# Reading a nanobody interface, one substitution at a time

Our target was DNA ligase (ATP) from Hyphomicrobiales.

Target sequence: MQSEAFFIVGYEMSSVFSAGFGLLVLGAYRGADLVHVGSVGTGFKEAEAVRLRKMLDKLRWKRKQPPLPYSGGADVVWVEPTLIAEIEFRAWTADGKLRHPSYKGLRERQDNADVFRLD

Starting nanobody, numbered sequentially along the chain: EVQLVESGGGLVKPGGSLRLSCAASGFTDEILIMAWFRQAPGKEREFVSAIFSSGDTLYVDSVKGRFTISRDNAKNSLYLQMNSLRAEDTAVYYCAAEVLEEDTYSLKDYWGQGTLVTVSS

Predicted starting complex, target first:
């Protein structure tokens, strides 16, 4: 079991939980490039997810191209990579993705020194 | 094959009770949310209740205090205890499951066929 901090780069809408989201899309930098490292759908309390959704909707990505290369689901709402999530996970897959990630909370402080980097 | 199969619907008088069940089978990915929706004749499908993998629950206001959602994680079964039923609760009730699809890192929704609940004098 490992724990690291990653940027939130988007969320996928849930057809069941319209006031929140179904999962968060996570990114980490490799050099100057933001890379998709996984998506997390567990570890949220309902009220926390609603509050986080409101924060994310204020951070909508303004550019035409997504902030990272992405081959996952079609209904992602992209956001500026400013909020930092604490994530617990089992391992890294051979394809460089988080295995069984669980959300533990937002990092409150502005210190990006502990945010995980791929390089 | 992934399936959701509802049961427990029927005809009941106002003030009565029913317990709906939804059996989930064939799932290999983690089910993030299970939920009940309902659709009355001539109306859009509407949210009734959900239970999250955390155990948190959510209800539409019109059923709070009358309906109780529960989940048996070992069996992947979902239940809805419906008490103090009213004519307005008449609808086809659908079970839904939202899953993190492992190979695409994305959400996928599964729906059952529905079970009819009729509340009539």
């Amino acid at each position: 079991m490992q724990s690291e901090a990653f940027f939130i780069v988007g969320y996928e809408m849930s057809s069941v939980f319209s006031a929140g989201f179904g999962l968060l899309v996570l990114g980490a930098y490799r050099g100057a490039d933001l890379v998709h490292v996984g998506s997390v759908g567990t570890g949220f309390k309902e009220a926390e997810a609603v509050r986080l959704r409101k924060m994310l909707d204020k951070l909508r990505w303004k550019r035409k191209q997504p902030p990272l290369p992405y081959s996952g689901g079609a209904d992602v709402v992209w956001v500026e990579p400013t909020l930092i999530a604490e994530i617990e996970f089992r391992a890294w897959t051979a394809d460089g993705k988080l295995r069984h990630p669980s959300y533990k909370g937002l990092r409150e402080r502005q210190d990006n020194a502990d945010v995980f980097r791929l390089d | 094959e992934v399936q959701l199969v509802e049961s427990g619907g029927g005809l009941v008088k106002p003030g009565g009770s029913l317990r709906l069940s939804c059996a989930a089978s064939g799932f290999t990915d983690e089910i993030l949310i299970m939920a009940w929706f309902r659709q009355a004749p001539g109306k859009e499908r509407e949210f009734v209740s959900a239970i999250f993998s955390s155990g948190d629950t959510l209800y539409v206001d019109s059923v709070k205090g009358r309906f109780t959602i529960s989940r048996d994680n070992a069996k992947n079964s979902l239940y809805l205890q419906m008490n103090s039923l009213r004519a307005e609760d008449t609808a086809v009730y659908y079970c839904a499951a939202e899953v993190l699809e492992e190979d695409t890192y994305s959400l996928k929704d599964y729906w059952g066929q529905g079970t009819l609940v009729t509340v009539s004098s």

Every structure and binding outcome here was predicted by computation, and none was measured in the laboratory.

## 1. D109E

Carrying D109E in CDR3, the binder was predicted to bind about as well as the running best, our starting design. Aspartate had formed a hydrogen bond with the target's S15, and glutamate, one carbon longer, kept both the bond and the charge. Elsewhere, the backbone of binder Y105 bonded to target S39, while binder L107 eased away from target E12. We kept the starting design.

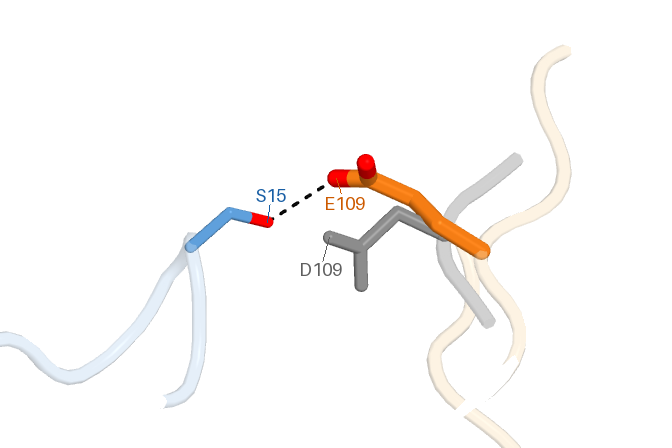
The D109E substitution, with the old side chain in gray, the new one in orange and the target's S15 in blue. Each close-up shows one of several predicted models, with close polar atoms joined by dashes; the text follows the consensus of the predictions, so the two can differ.

## 2. L100M

Against the target, the L100M variant performed better in the predictions than the running best. At this CDR3 position, leucine had only grazed the target's L23 and S39, whereas methionine settled against both. Methionine is unbranched and more flexible, which probably let it reach a surface that leucine could not cover. We carried L100M forward.

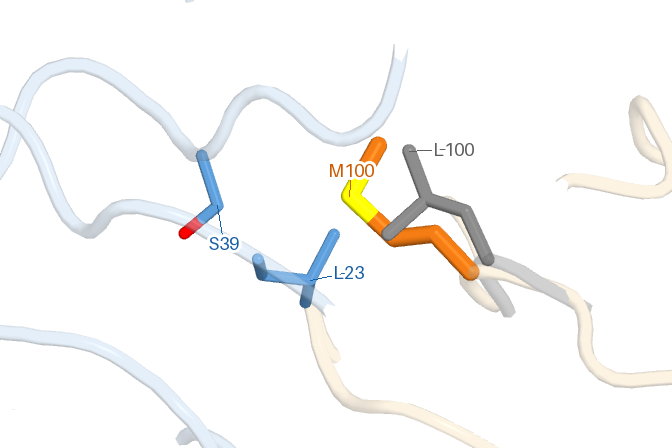
L100M beside the target's L23 and S39.

## 3. L58S

When we put L58S into CDR2, predicted affinity rose far above that of the running best. Leucine had made only glancing contact with the target's E46; serine sat against it and formed a hydrogen bond. Binder D56 lost its packing there, but binder S53 met target T42, binder W111 met target V16, and binder T104 bonded to target G73, backbone to backbone.

With changes spread so widely, one plausible reading is that removing a bulky side chain let the whole binder seat itself better. L58S joined L100M in the running best.

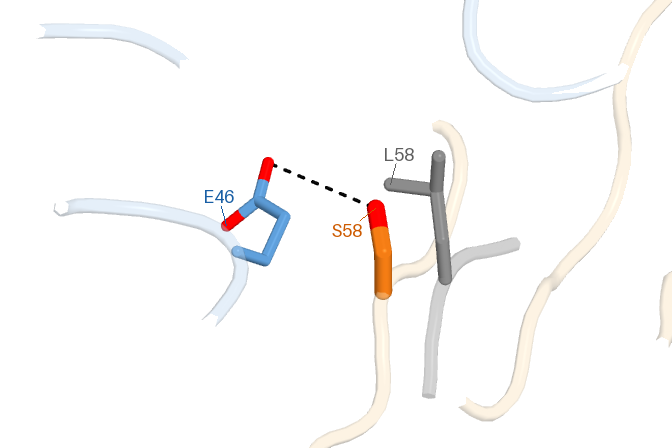
L58S beside the target's E46.

## 4. D109A

Carrying D109A, the nanobody was probably a stronger binder than the running best, according to the prediction. Notice what it gave up: aspartate's hydrogen bond to the target's S15, a residue that alanine hardly reached. The contacts alone did not explain the gain, though holding a charged group near the interface may have cost more than the bond repaid. We kept D109A as well.

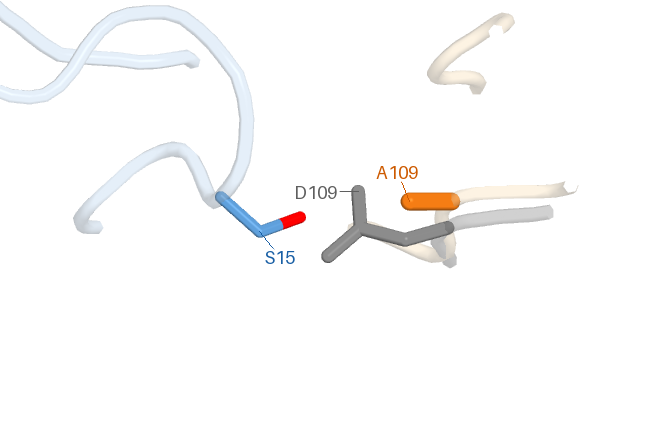
D109A beside the target's S15.

## 5. F52N

Against the target, the F52N variant was predicted to perform far worse than the running best. The CDR2 phenylalanine had rested against the target's F17 and E46, and asparagine traded that for a hydrogen bond to the backbone of target F44. Binder S54 lost its own bond to that backbone, and binder T104 lost its bond to target G73.

Binder F47, A50 and S58 closed in on target F17, but apparently could not replace a broad aromatic face. F52 stayed.

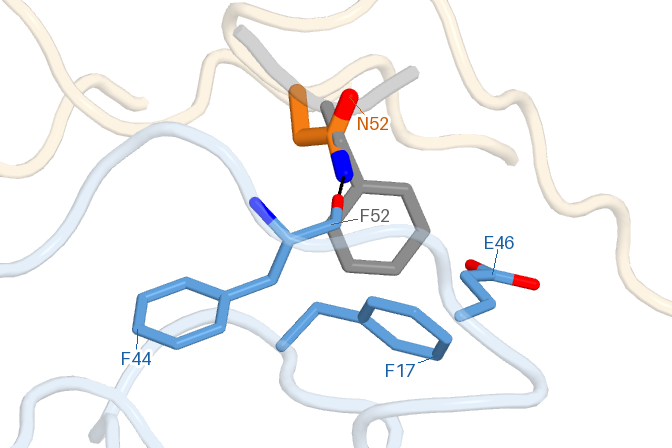
F52N with the target's F17, F44 and E46.

## 6. S53M

When we put S53M into CDR2, computed affinity fell far below that of the running best. Methionine touched the target's T42, just as serine had. Next door, however, binder S54 lost its hydrogen bond to the backbone of target F44, and binder Y105 shifted from target G38 to K97. The longer side chain probably needed more room than this spot offered, so we kept serine.

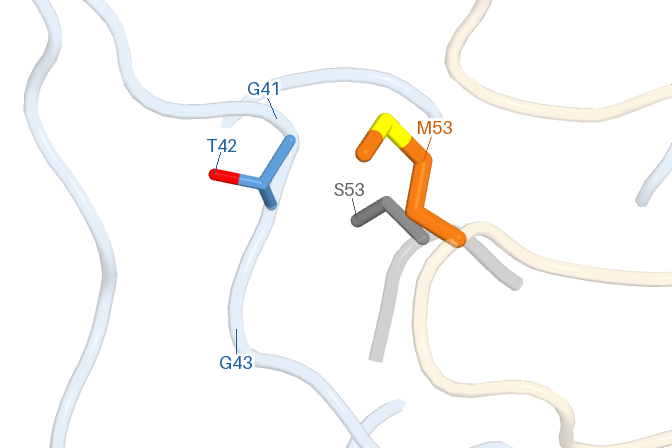
S53M with the target's G41, T42 and G43.

## 7. A109Q

With A109Q in CDR3, the nanobody was expected to be a weaker binder than the running best. Alanine and glutamine both merely skimmed the target's S15, so the contacts offered no explanation. Being uncharged was evidently not enough to match alanine, which suggests that small size or low polarity also counted. A109 remained.

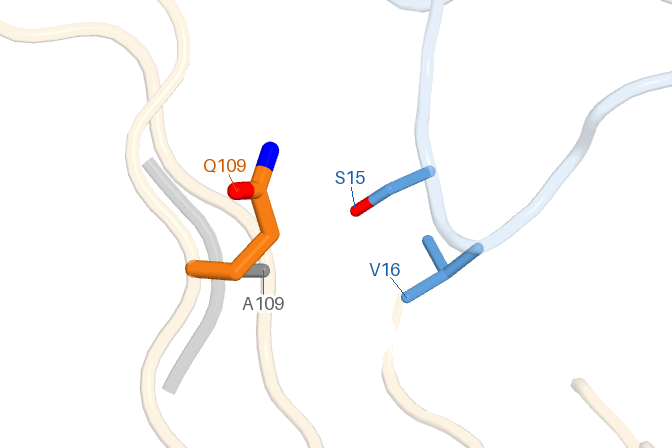
A109Q near the target's S15 and V16.

## 8. Y105S

Against the target, the modelled Y105S variant performed worse than the running best. This CDR3 tyrosine had lain across the target's H36 and G38, both in strands. Serine lost those contacts, although its backbone formed a hydrogen bond with target Y70. A large ring can cover a strand surface in a way that serine cannot, and the new bond seemingly fell short of compensating. We kept tyrosine.

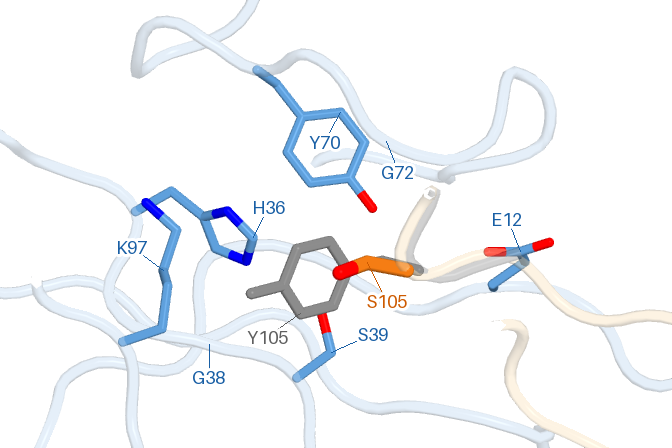
Y105S among target residues including H36, G38, Y70 and K97.

## 9. L32R

When we put L32R into CDR1, predicted affinity dropped below that of the running best. Leucine had leaned on the target's G41. Arginine lay against target G22 and hydrogen-bonded to the target backbone at F21, G22 and G41, while binder E102 picked up target H100.

But look at the rest of the interface. Binder S53, S58 and T104 lost contacts with target T42, E46 and G73, respectively. Accommodating arginine may have pulled the binder out of a better overall fit, and we did not keep it.

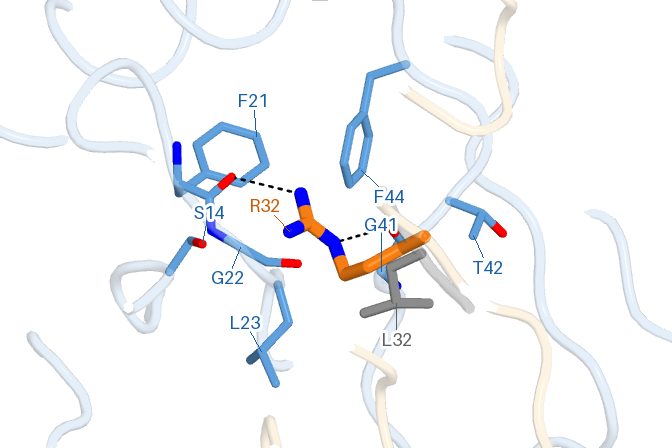
L32R among target residues including F21, G22 and G41.

## 10. S54N

Carrying S54N, the binder was predicted to be far weaker than the running best. This CDR2 serine had nestled against the target's G43 while bonding to the backbone of target F44. Asparagine preserved the bond but lost the close fit, and binder S53 came away from target T42. A glycine lets a partner approach very closely, so even modest extra bulk probably interfered. S54 stayed.

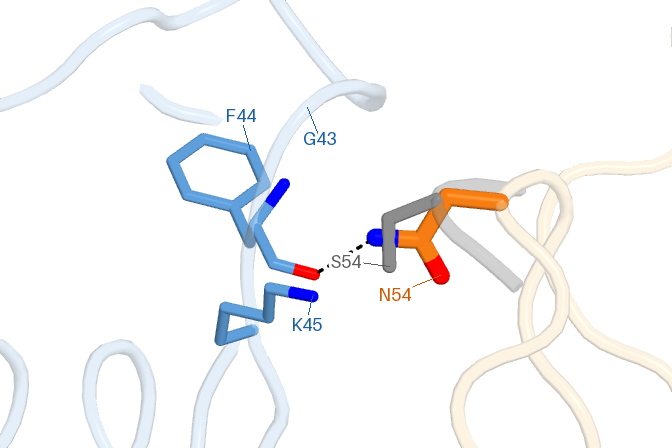
S54N with the target's G43, F44 and K45.

## 11. E30A

Against the target, the E30A variant was computed to perform on par with the running best. The CDR1 glutamate had only brushed the target's T42, and alanine made no lasting contact. Neither charge nor length seemed to matter much at this edge of the interface. The running best was unchanged.

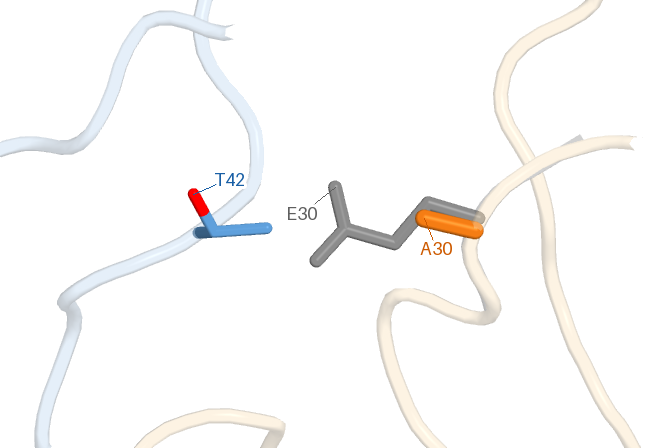
E30A near the target's T42.

## 12. E102S

When we put E102S into CDR3, predicted affinity held near that of the running best. Neither glutamate nor serine engaged the target consistently, which probably explains the tolerance. Elsewhere, binder M100 gained contact with target S39 and binder Y105 lost it with target G38. We left E102 in place.

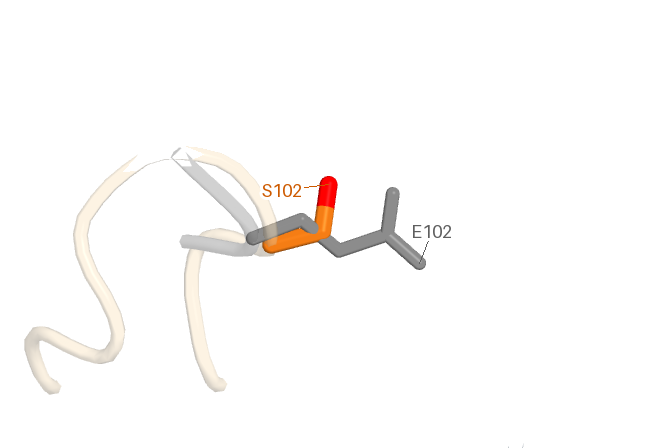
E102S, with no target residue close enough to be drawn.

## 13. I33Y

Carrying I33Y in CDR1, the nanobody was expected to bind far more weakly than the running best. Isoleucine had fitted against the target's hydrophobic V16 and F17. Tyrosine retained both, reached target G22 and bonded to the backbone of target F21.

Other contacts appeared too, but binder S58, Y105 and W111 lost their packing against target E46, G38 and V16, respectively. The ring may have acted as a wedge, enriching its own contacts at the expense of the overall fit. We kept isoleucine.

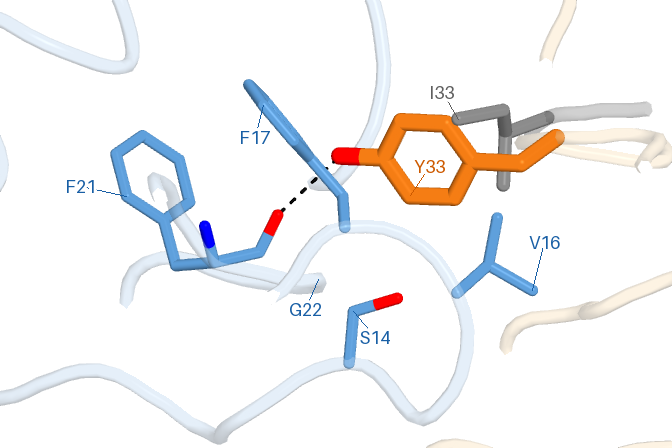
I33Y among target residues including V16, F17, F21 and G22.

## 14. I33F

Against the target, the I33F variant performed far worse in the predictions than the running best. Phenylalanine kept isoleucine's contacts with target V16 and F17 and added G22, but again binder Y105 left target G38 and binder W111 left target V16. Since phenylalanine lacks tyrosine's hydroxyl, the bulky ring was the likelier problem in both designs. I33 stayed.

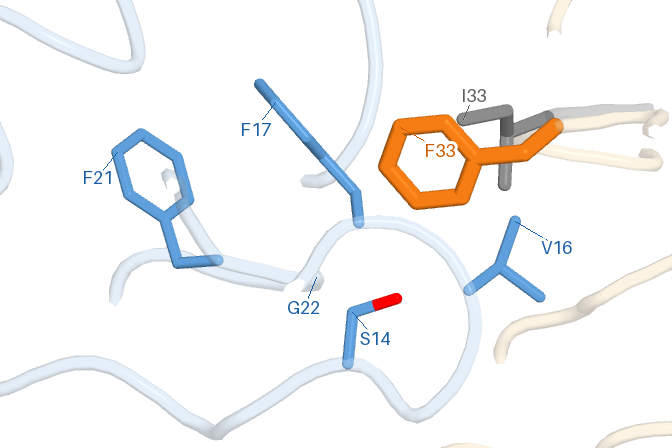
I33F among target residues including V16, F17 and G22.

## 15. S53Y

When we put S53Y into CDR2, modelled affinity fell steeply from the running best. Tyrosine maintained serine's contact with target T42, but binder S58 loosened against target E46, and binder Y105 exchanged target G38 for Y70 and K97. Both a flexible chain and an aromatic ring had now fared poorly here, pointing to size as the likely limit. We retained serine.

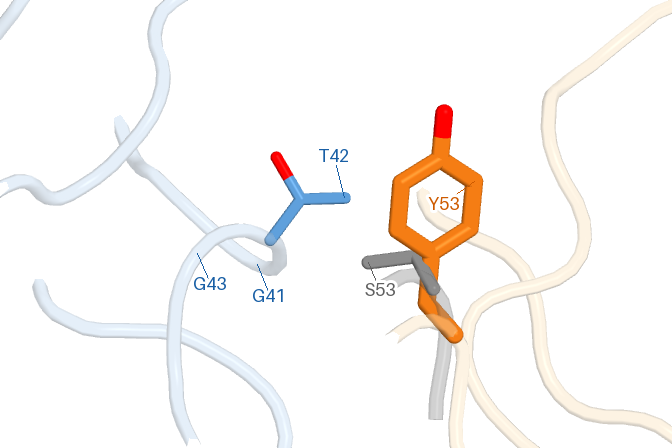
S53Y with the target's G41, T42 and G43.

## 16. S58G

Carrying S58G, the binder was predicted to be about as strong as the running best. Serine had touched and hydrogen-bonded to the target's E46, whereas glycine scarcely reached it. Think back to design 3: if that bond was dispensable, the large gain at this CDR2 position probably came mostly from removing leucine. We stayed with S58.

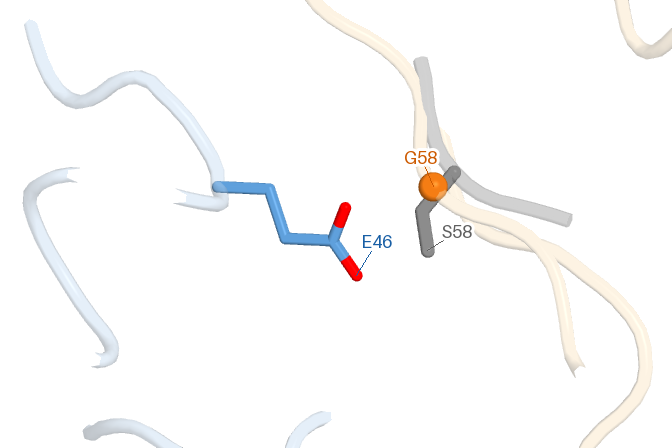
S58G beside the target's E46.

## 17. L32N

Against the target, the L32N variant came out level with the running best in the predictions. Asparagine rested on the target's G41, as leucine had. Binder M100 gained contact with target S39, while the backbone of binder L107 lost its bond to target E12. Set beside arginine, this suggests that size mattered more than hydrophobicity at this CDR1 position. L32 remained.

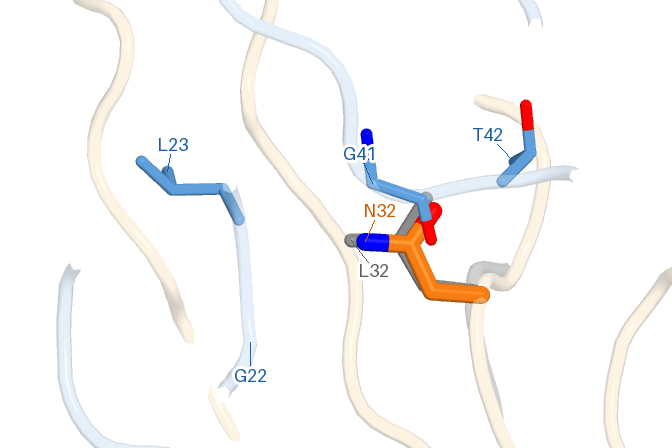
L32N with the target's G22, L23, G41 and T42.

## 18. L107G

When we put L107G into CDR3, predicted affinity sank far below that of the running best. Leucine had tucked against the target's E12, G22 and L23; glycine kept only the backbone hydrogen bond to E12. Binder E98 also lost its bond to the backbone of target S15, and binder D56 came close to the similarly charged target E46. Removing the side chain probably emptied a well-filled space and loosened the loop. We kept leucine.

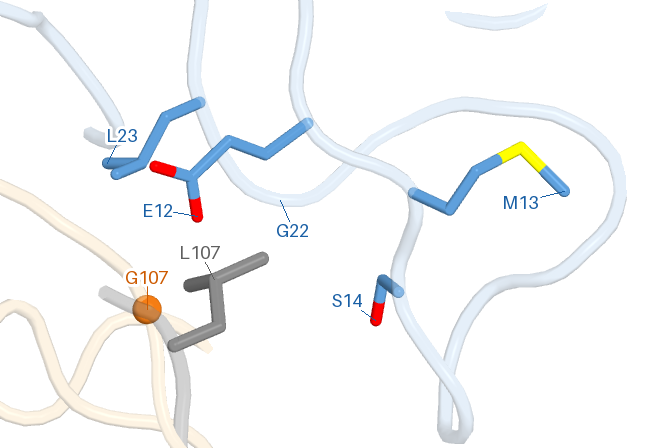
L107G among target residues including E12, G22 and L23.

## 19. L107F

Carrying L107F, the nanobody was computed to be a far weaker binder than the running best. Phenylalanine preserved the backbone bond to target E12 and the contacts with target G22 and L23, but its ring lay against target S14 instead of E12. Farther away, binder S53, S58 and T104 lost contacts with target T42, E46 and G73, respectively. Glycine had apparently been too small and phenylalanine too large, so L107 stayed.

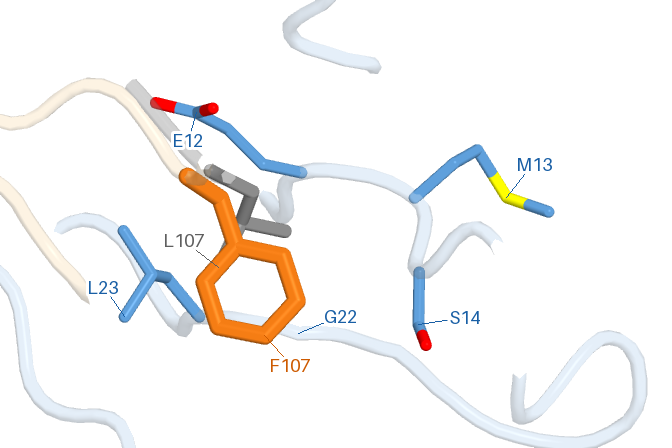
L107F among target residues including E12, S14, G22 and L23.

## What this target wants from a binder

The best design overall combined L58S, L100M and D109A. It was predicted to bind far better than the starting nanobody, and its interface was modelled with confidence.

Final sequence: EVQLVESGGGLVKPGGSLRLSCAASGFTDEILIMAWFRQAPGKEREFVSAIFSSGDTSYVDSVKGRFTISRDNAKNSLYLQMNSLRAEDTAVYYCAAEVMEEDTYSLKAYWGQGTLVTVSS

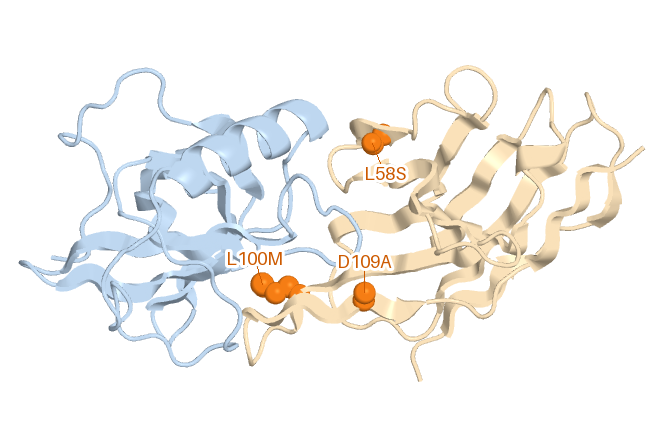
The whole final complex, with the target in pale blue, the binder in pale orange and the side chains that differ from the start as orange spheres.

So what should you take away? The predictions favored hydrophobic and aromatic side chains sized to their sites. Binder I33 suited target V16 and F17, and binder L107 suited target E12, G22 and L23. Rings were favored at binder F52, against target F17 and E46, and at binder Y105, over target H36 and G38. A flexible methionine at binder position 100 reached target L23.

They also favored small residues at the binder's other close approaches: serine at 53 and 54 along the target's T42 to F44 loop, serine or glycine at 58, and alanine at 109. Binder positions 30 and 102 tolerated smaller replacements, and 32 accepted leucine or asparagine. Binder D56, E98 and T104 supplied hydrogen bonds, and framework residues F37 and W111 met target V16, but none of these was varied, so their preferences remained untested.

Finally, the predictions argued against rings at binder positions 33 and 107, extra bulk at 53, 54 and 58, arginine at 32, and stripping away the large side chains at 52, 105 and 107. They favored a close fit across the whole interface over any extra hydrogen bond gained at the cost of that fit.